Target, quercetin 2,3-dioxygenase: MLTLRKASDRGAANHGWLKSFHTFSFANYRNPKEQGFSDLLVINDDRVAAGKGFGQHPHRDMEIFSYVLEGALEHKDTLGTGSVIRPGDVQLMSAGSGVAHSEYNHSATRGVHFLQIWIVPEVSGAKPRYQQEHFSTQKKRGRLQLIISPEGKNGSLKVRQDARVYAGLIDGKESASLELAAHRFAYVHVARGSVELNGVQLQEGDGVRVRDEQLLTLSNGVDAEVLVFDLRPQELPEMP

Starting design, a 68-residue minibinder: MKRKKTRFERKLEEKELQGVYWLFQTLINEIEEIGKKNPKLKKEAKKKIKALKEARDFLTDWFLYYFD

Co-folded model of the target and the binder:
């Protein structure tokens, strides 16, 4: 069963230097029916002006990853990490017992466009950890490339939750499929372009909650960049 | 009768606290832009930004050490 989360129904914020869309409730966007899905808590689509960003702020017991679509994002944290994340790079900060970081547009002249995604960790108080890897266009073209897994399989980043994340680039005649184990939930997010999921047309910024499906097939893409989350079958209570 | 909150429900509460921090950051950056565009307001903008940054840093310390 596919349940559409329309891009146009997301929370929208425009602060001039920051244009943001919230797939789930975040900050002053509150929708009791859109708190998350399984362990997936946040998908924020952010466009940040040159030289701007978020000064140092804390996290605890959260798996936080950034997926850069255009431009470059600069990360610095209280673990001593400094890094630049560009398209094809994925970063994962496992906050554990506590970490603070800043996130700035690395460029003085160009915008940055990225997704920030939070996954609730399986355990509390673990040691903070930072990971970053590059996943080339060739690895994602016409495929669903594993980028995050509990085991760190096949060069994927290691997440502290029973969740797997795949990234794919689908265009023209390209097609990709993912088999889901019995009873798994999935979430599909269209980061760029448009694509069909099991015959359902999706536009940029659309997402889909997936229940009781054994096979996910992406096809008929137009410059599509897609994230697929393989998640525990955990329903969330509705929050007031 | 209230049930014990799940670990996920507690994470939703932490998300709300992070949202407050996020709004501090957006306000700091907006006031900075106001000061750049309005020279008569530059001194006052710097004063307000300093106060907001101090509050943000206090919340950062409190969040990291006092909430589970």

The site mixes strands and loops. The binder's first helix lies across a hydrophobic patch formed by target Phe26, Leu41, Val42 and Trp118, then continues toward target His15 and Trp17. Its second helix meets target Pro58, His59 and Arg60.

All structures and binding outcomes here are computed, not measured. Each mutant carries a change to the binder and is compared with the reference, the best design so far.

## Lys15 to leucine

What is the expected effect of p.Lys15Leu on affinity?

Result: A large decrease. Binder Lys15 rests against the hydrophobic patch while hydrogen bonding to the backbones of target Ser25, Gln35 and Leu41. Leucine's side chain cannot make those bonds, which may explain why the mutant cannot be placed reliably on the target.

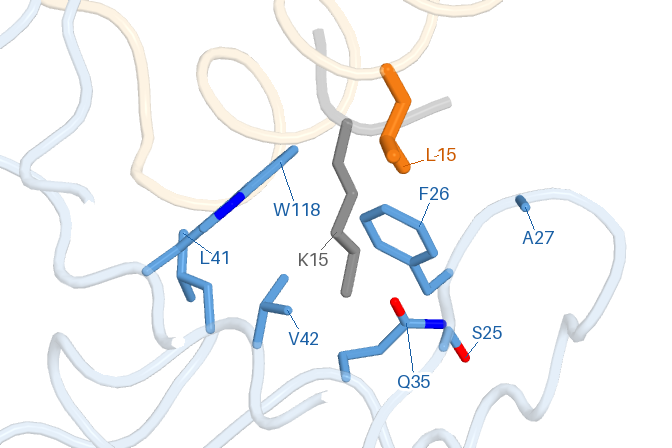
The p.Lys15Leu change, with the old side chain gray, the new one orange, and target residues including Ser25, Gln35 and Leu41 blue. In every panel, a dashed line is a polar contact in that particular model; a bond that most other predictions lack is treated as absent in the text.

## Gln18 to methionine

Which is predicted to bind more tightly, p.Gln18Met or the reference?

Result: The mutant, which becomes the new reference. Binder Gln18 touches target Trp118 and hydrogen bonds to the backbone of target Pro58. Methionine gives up that bond but nestles against target Phe26, His57 and Trp118. A flexible, nonpolar side chain probably suits these rings better than an amide does.

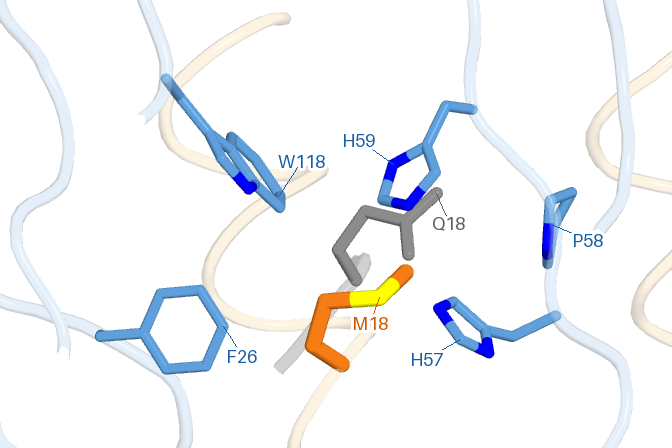
The p.Gln18Met change among target Phe26, His57, Pro58 and Trp118.

## Gln25 to valine

Is p.Gln25Val bad news for binding?

Result: Yes, predicted binding suffers badly. Binder Gln25 lies against target Trp17 and hydrogen bonds to the backbone of target Gly55. Valine trades both for contact with target Phe54, suggesting that reach and a polar tip matter here.

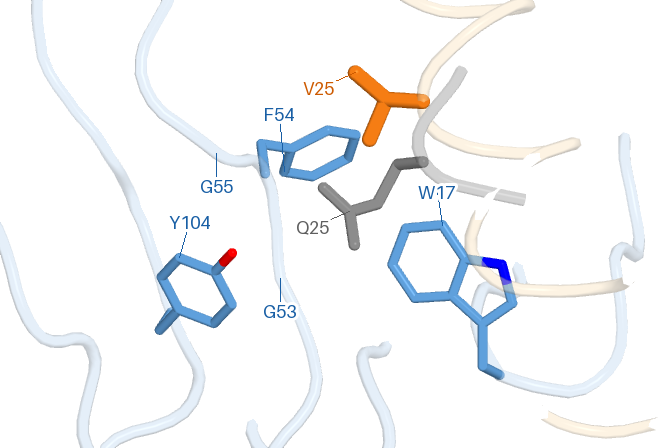
The p.Gln25Val change beside target Trp17, Phe54 and Gly55.

## Leu64 to glutamine

How is affinity expected to respond to p.Leu64Gln?

Result: It falls sharply. Binder Leu64 fits against target Pro58, Arg60 and Gly98, whereas glutamine only grazes that arginine. The polar amide seems a poor substitute for leucine's hydrophobic surface.

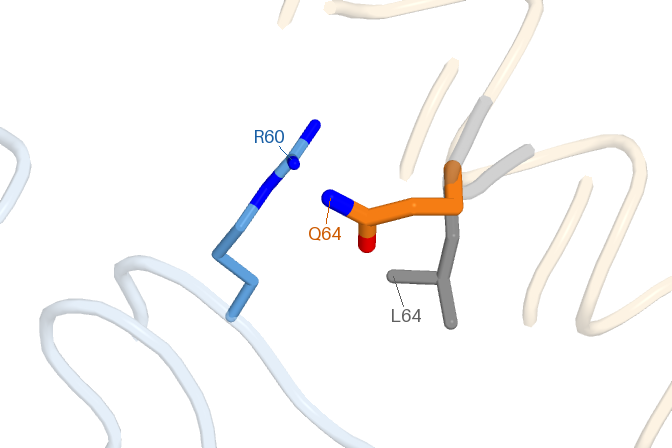
The p.Leu64Gln change near target Arg60, with the old binder laid onto the new pose.

## Leu64 to lysine

Between p.Leu64Lys and the reference, which has the stronger modelled binding?

Result: The reference, by far. Lysine loses leucine's contacts and finds no lasting replacement. Its charge may be unwelcome near target Arg60, but neutral glutamine also does poorly, so lost hydrophobic packing is the likelier shared cause.

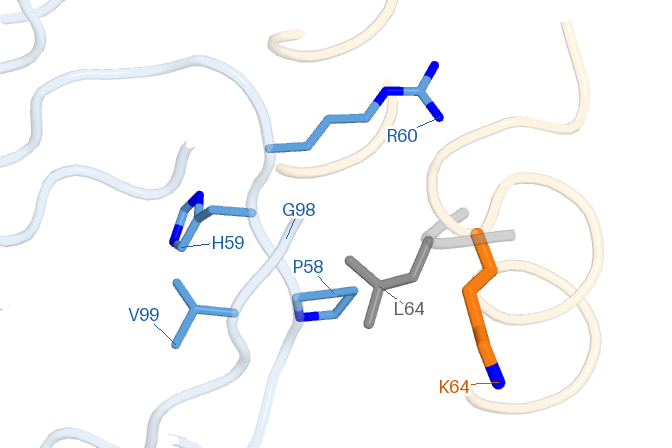
The p.Leu64Lys change with target Pro58, Arg60 and Gly98.

## Phe63 to aspartate

Does p.Phe63Asp spell trouble for binding?

Result: Yes, predicted binding drops steeply. Binder Phe63 covers target Pro58, His59 and Arg60, and its backbone hydrogen bonds to that arginine. Aspartate holds none of these contacts, perhaps because a short, charged side chain is costly to pull out of water.

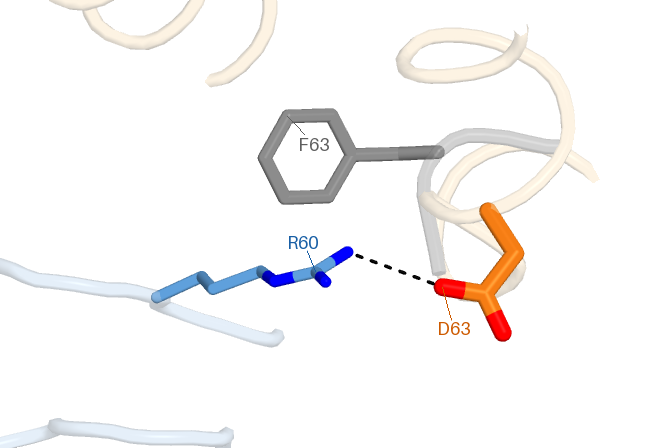
The p.Phe63Asp change near target Arg60, with the old binder overlaid on the new pose.

## Tyr21 to glutamine

What does p.Tyr21Gln do to expected affinity?

Result: It lowers it. Binder Tyr21 leans on target His57 and Pro58, while glutamine keeps only the proline contact. A broad ring probably spans the pair better.

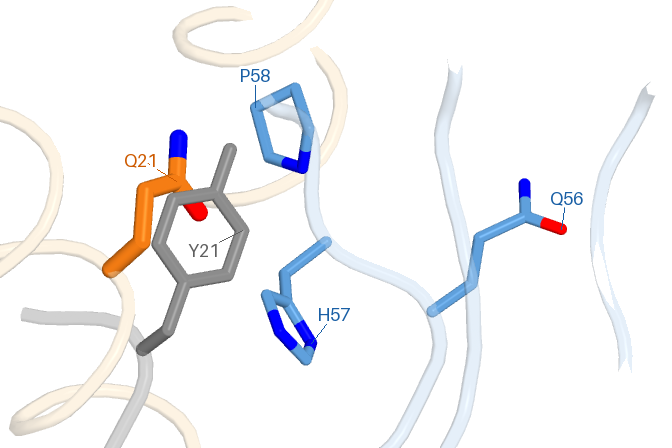
The p.Tyr21Gln change beside target Gln56, His57 and Pro58.

## Trp22 to glutamate

Set p.Trp22Glu beside the reference: which is computed to bind more tightly?

Result: The mutant, so this change joins p.Gln18Met in the reference. Binder Trp22 touches target His15, Leu18, Ser20, His22, Phe26 and Phe54. Glutamate stays against target Leu18 and forms a hydrogen bond to target His15. That polar pairing may suit the spot better than a bulky ring, though the contacts do not fully explain why so much packing is dispensable.

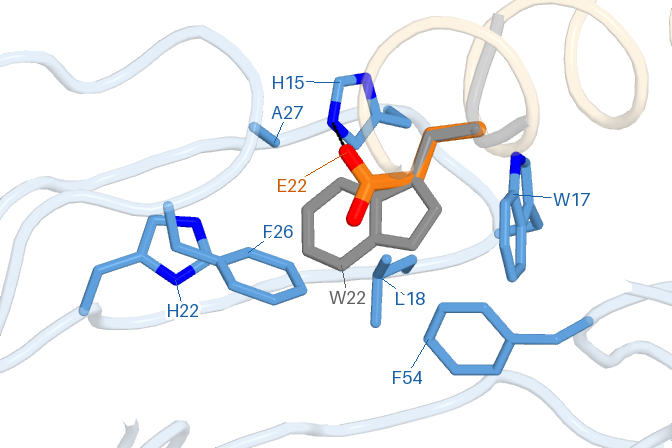
The p.Trp22Glu change among target His15, Leu18, His22, Phe26 and Phe54.

## Lys15 to leucine in a new background

Is p.Lys15Leu bad news for the updated reference?

Result: Yes, modelled binding is far weaker. Leucine sits against target Phe26, Leu41 and Trp118, but lysine's hydrogen bonds to the backbones of target Ser25, Gln35 and Leu41 vanish. Binder Arg7 and Lys11 also lose bonds. Since much of the packing survives, lysine's charged tip looks like the important part.

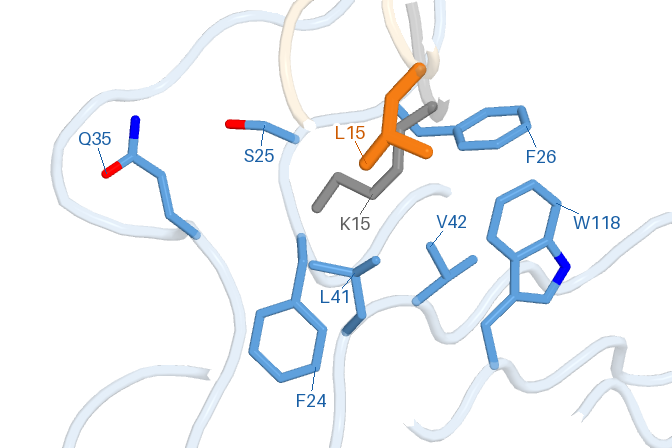
The p.Lys15Leu change with target Ser25, Phe26, Gln35, Leu41 and Trp118.

## Asp61 to phenylalanine

What shift in affinity is expected from p.Asp61Phe?

Result: A decrease. Binder Asp61 has no consistent target partner, and phenylalanine reaches target Pro58. However, binder Tyr21 and Phe63 lose touch with that proline, and binder Glu14 loses its bond to the backbone of target Arg60. The added ring may disturb an already occupied surface.

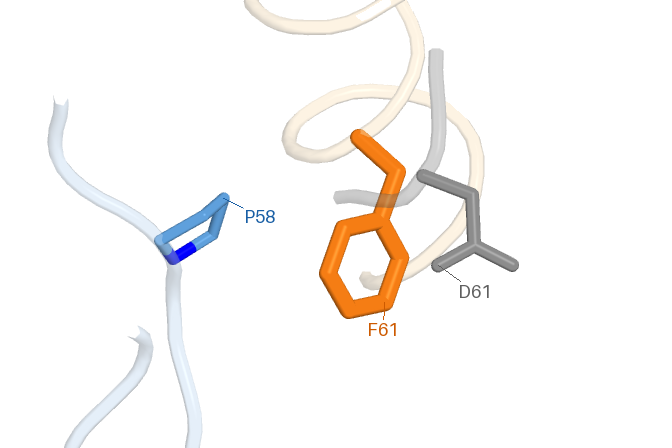
The p.Asp61Phe change next to target Pro58.

## Thr60 to lysine

Which has the tighter predicted hold on the target, p.Thr60Lys or the reference?

Result: The reference, by a wide margin. Both side chains touch target Pro58, but with lysine, binder Phe63 loses target Pro58 and His59, and binder Glu14 again loses its bond to target Arg60. Extra length or positive charge may unsettle this region.

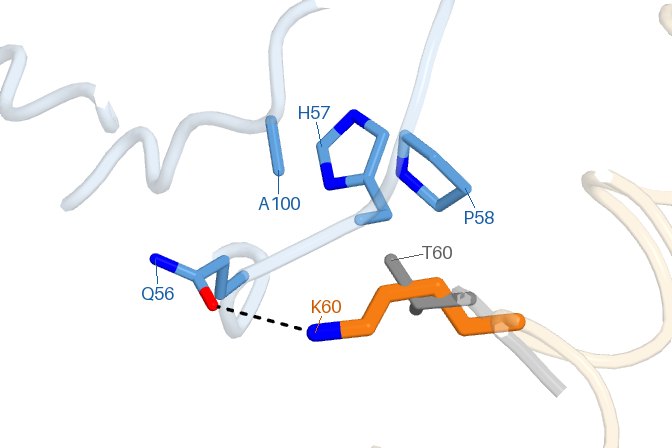
The p.Thr60Lys change with target His57, Pro58 and Ala100.

## Tyr21 to phenylalanine

Does p.Tyr21Phe hurt binding?

Result: No, the prediction is about level, and the reference stays. Phenylalanine meets target His57 and Pro58 just as tyrosine does. Together with the glutamine mutant, this suggests that the ring matters and the hydroxyl is optional.

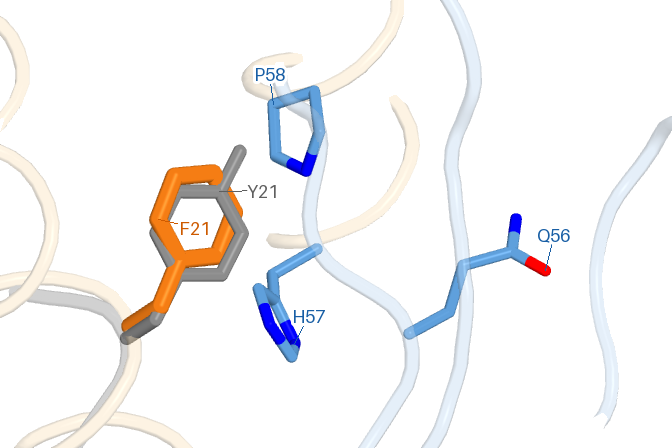
The p.Tyr21Phe change beside target Gln56, His57 and Pro58.

## Leu23 to aspartate

What effect is p.Leu23Asp expected to have on affinity?

Result: None to speak of, so leucine stays. In the reference, binder Leu23 makes no persistent target contact, and aspartate only brushes target His15 and Asn28. There appears to be little at stake here.

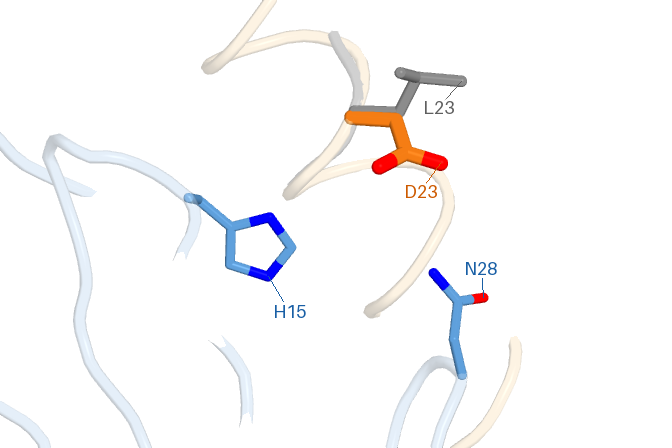
The p.Leu23Asp change near target His15 and Asn28.

## Arg7 to aspartate

Compare p.Arg7Asp with the reference: which is modelled to bind better?

Result: Neither, and the reference stands. Binder Arg7 hydrogen bonds to target Ser124 and the backbone of target Pro121, and aspartate loses both. These bonds may add little, as often happens when water can replace them.

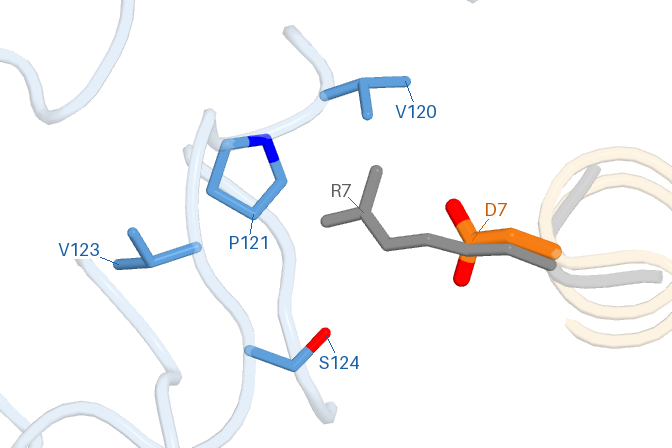
The p.Arg7Asp change with target Pro121 and Ser124.

## Phe67 to tryptophan

Is p.Phe67Trp a problem for binding?

Result: No, it is predicted to be neutral, and it is not kept. Either residue in this binder loop hydrogen bonds to target Arg60 through its own backbone, which probably explains why swapping rings matters little.

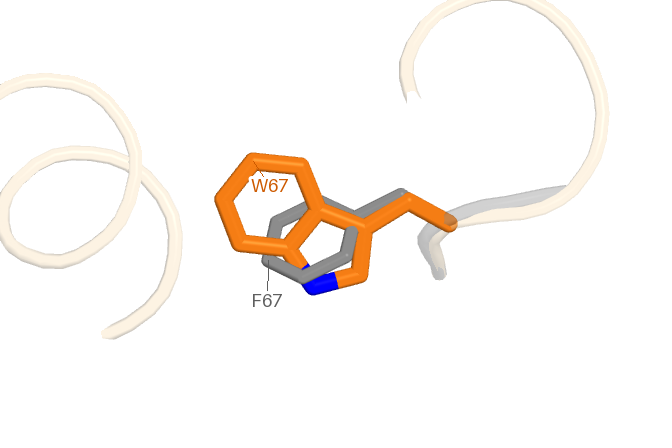
The p.Phe67Trp change, with no target residue close enough to be drawn.

## Arg7 to lysine

Where does p.Arg7Lys leave expected affinity?

Result: About where it was, so arginine remains. Lysine drops the bonds to target Pro121 and Ser124 and only skims the serine. Like aspartate, it points to a tolerant position.

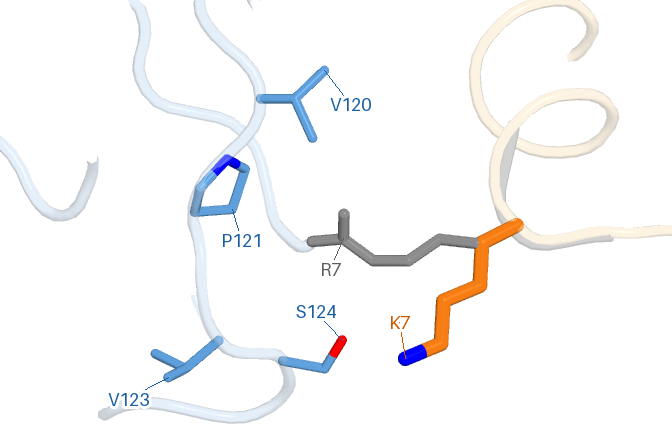
The p.Arg7Lys change with target Pro121 and Ser124.

## Lys11 to isoleucine

Which is the stronger predicted binder, p.Lys11Ile or the reference?

Result: They look equivalent, and lysine stays. Isoleucine loses lysine's bonds to the backbones of target Arg60 and Asp61, keeps contact with target Leu41 and Met62, and adds target Val120. Hydrophobic packing may offset the missing bonds.

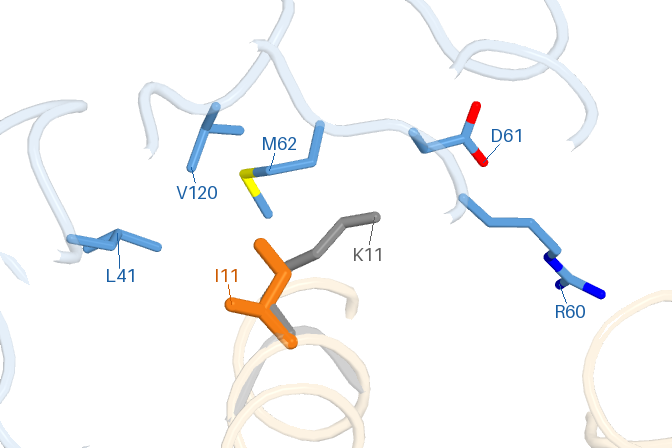
The p.Lys11Ile change among target Leu41, Arg60, Asp61, Met62 and Val120.

## Phe63 to glutamine

Is p.Phe63Gln bad news for binding?

Result: No, computed binding is about the same, and the reference is unchanged. Glutamine keeps contact with target Pro58 while giving up target His59 and Arg60. The ring therefore seems dispensable, and aspartate's penalty more likely reflects its charge or short reach.

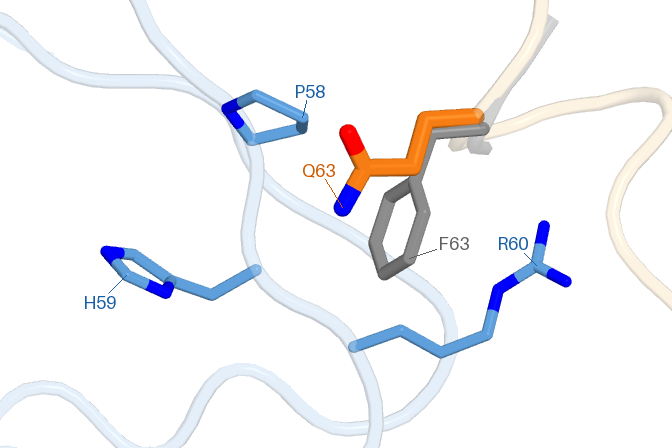
The p.Phe63Gln change beside target Pro58, His59 and Arg60.

## What this target wants

The best design is p.Gln18Met + p.Trp22Glu, predicted to bind far better than the start.

Its sequence: MKRKKTRFERKLEEKELMGVYELFQTLINEIEEIGKKNPKLKKEAKKKIKALKEARDFLTDWFLYYFD

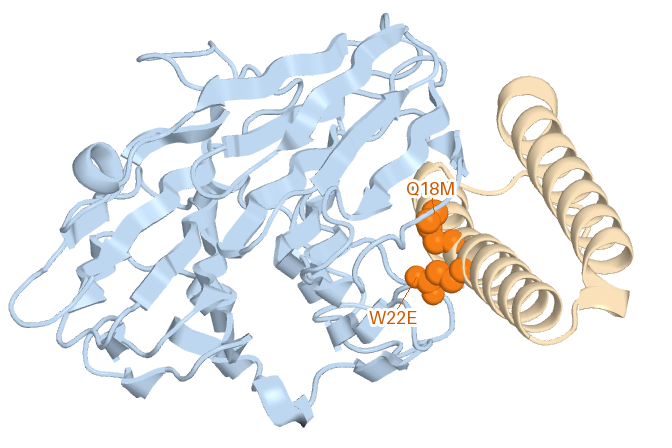
The final complex, with the target pale blue, the binder pale orange, and the side chains of p.Gln18Met + p.Trp22Glu as orange spheres.

On the binder's first helix, the predictions favor long side chains whose polar tips reach the target's backbone: Lys15 at the hydrophobic patch and Gln25 at target Gly55. They also favor nonpolar Met18 against target Phe26, His57 and Trp118, an aromatic ring at position 21 over target His57 and Pro58, and Glu22 as a hydrogen bond partner for target His15.

On the second helix, they favor a snug fit around target Pro58, using compact Thr60, hydrophobic Leu64, and phenylalanine or glutamine at position 63. Elsewhere, binder positions 7, 11, 23 and 67 tolerate the changes tried, with no predicted gain.

The predictions argue against leucine at binder position 15, glutamine at 21, valine at 25, lysine at 60, phenylalanine at 61, aspartate at 63, and polar replacements at 64. Extra contact alone is a poor guide on this surface, where each side chain's reach and chemistry appear to matter more.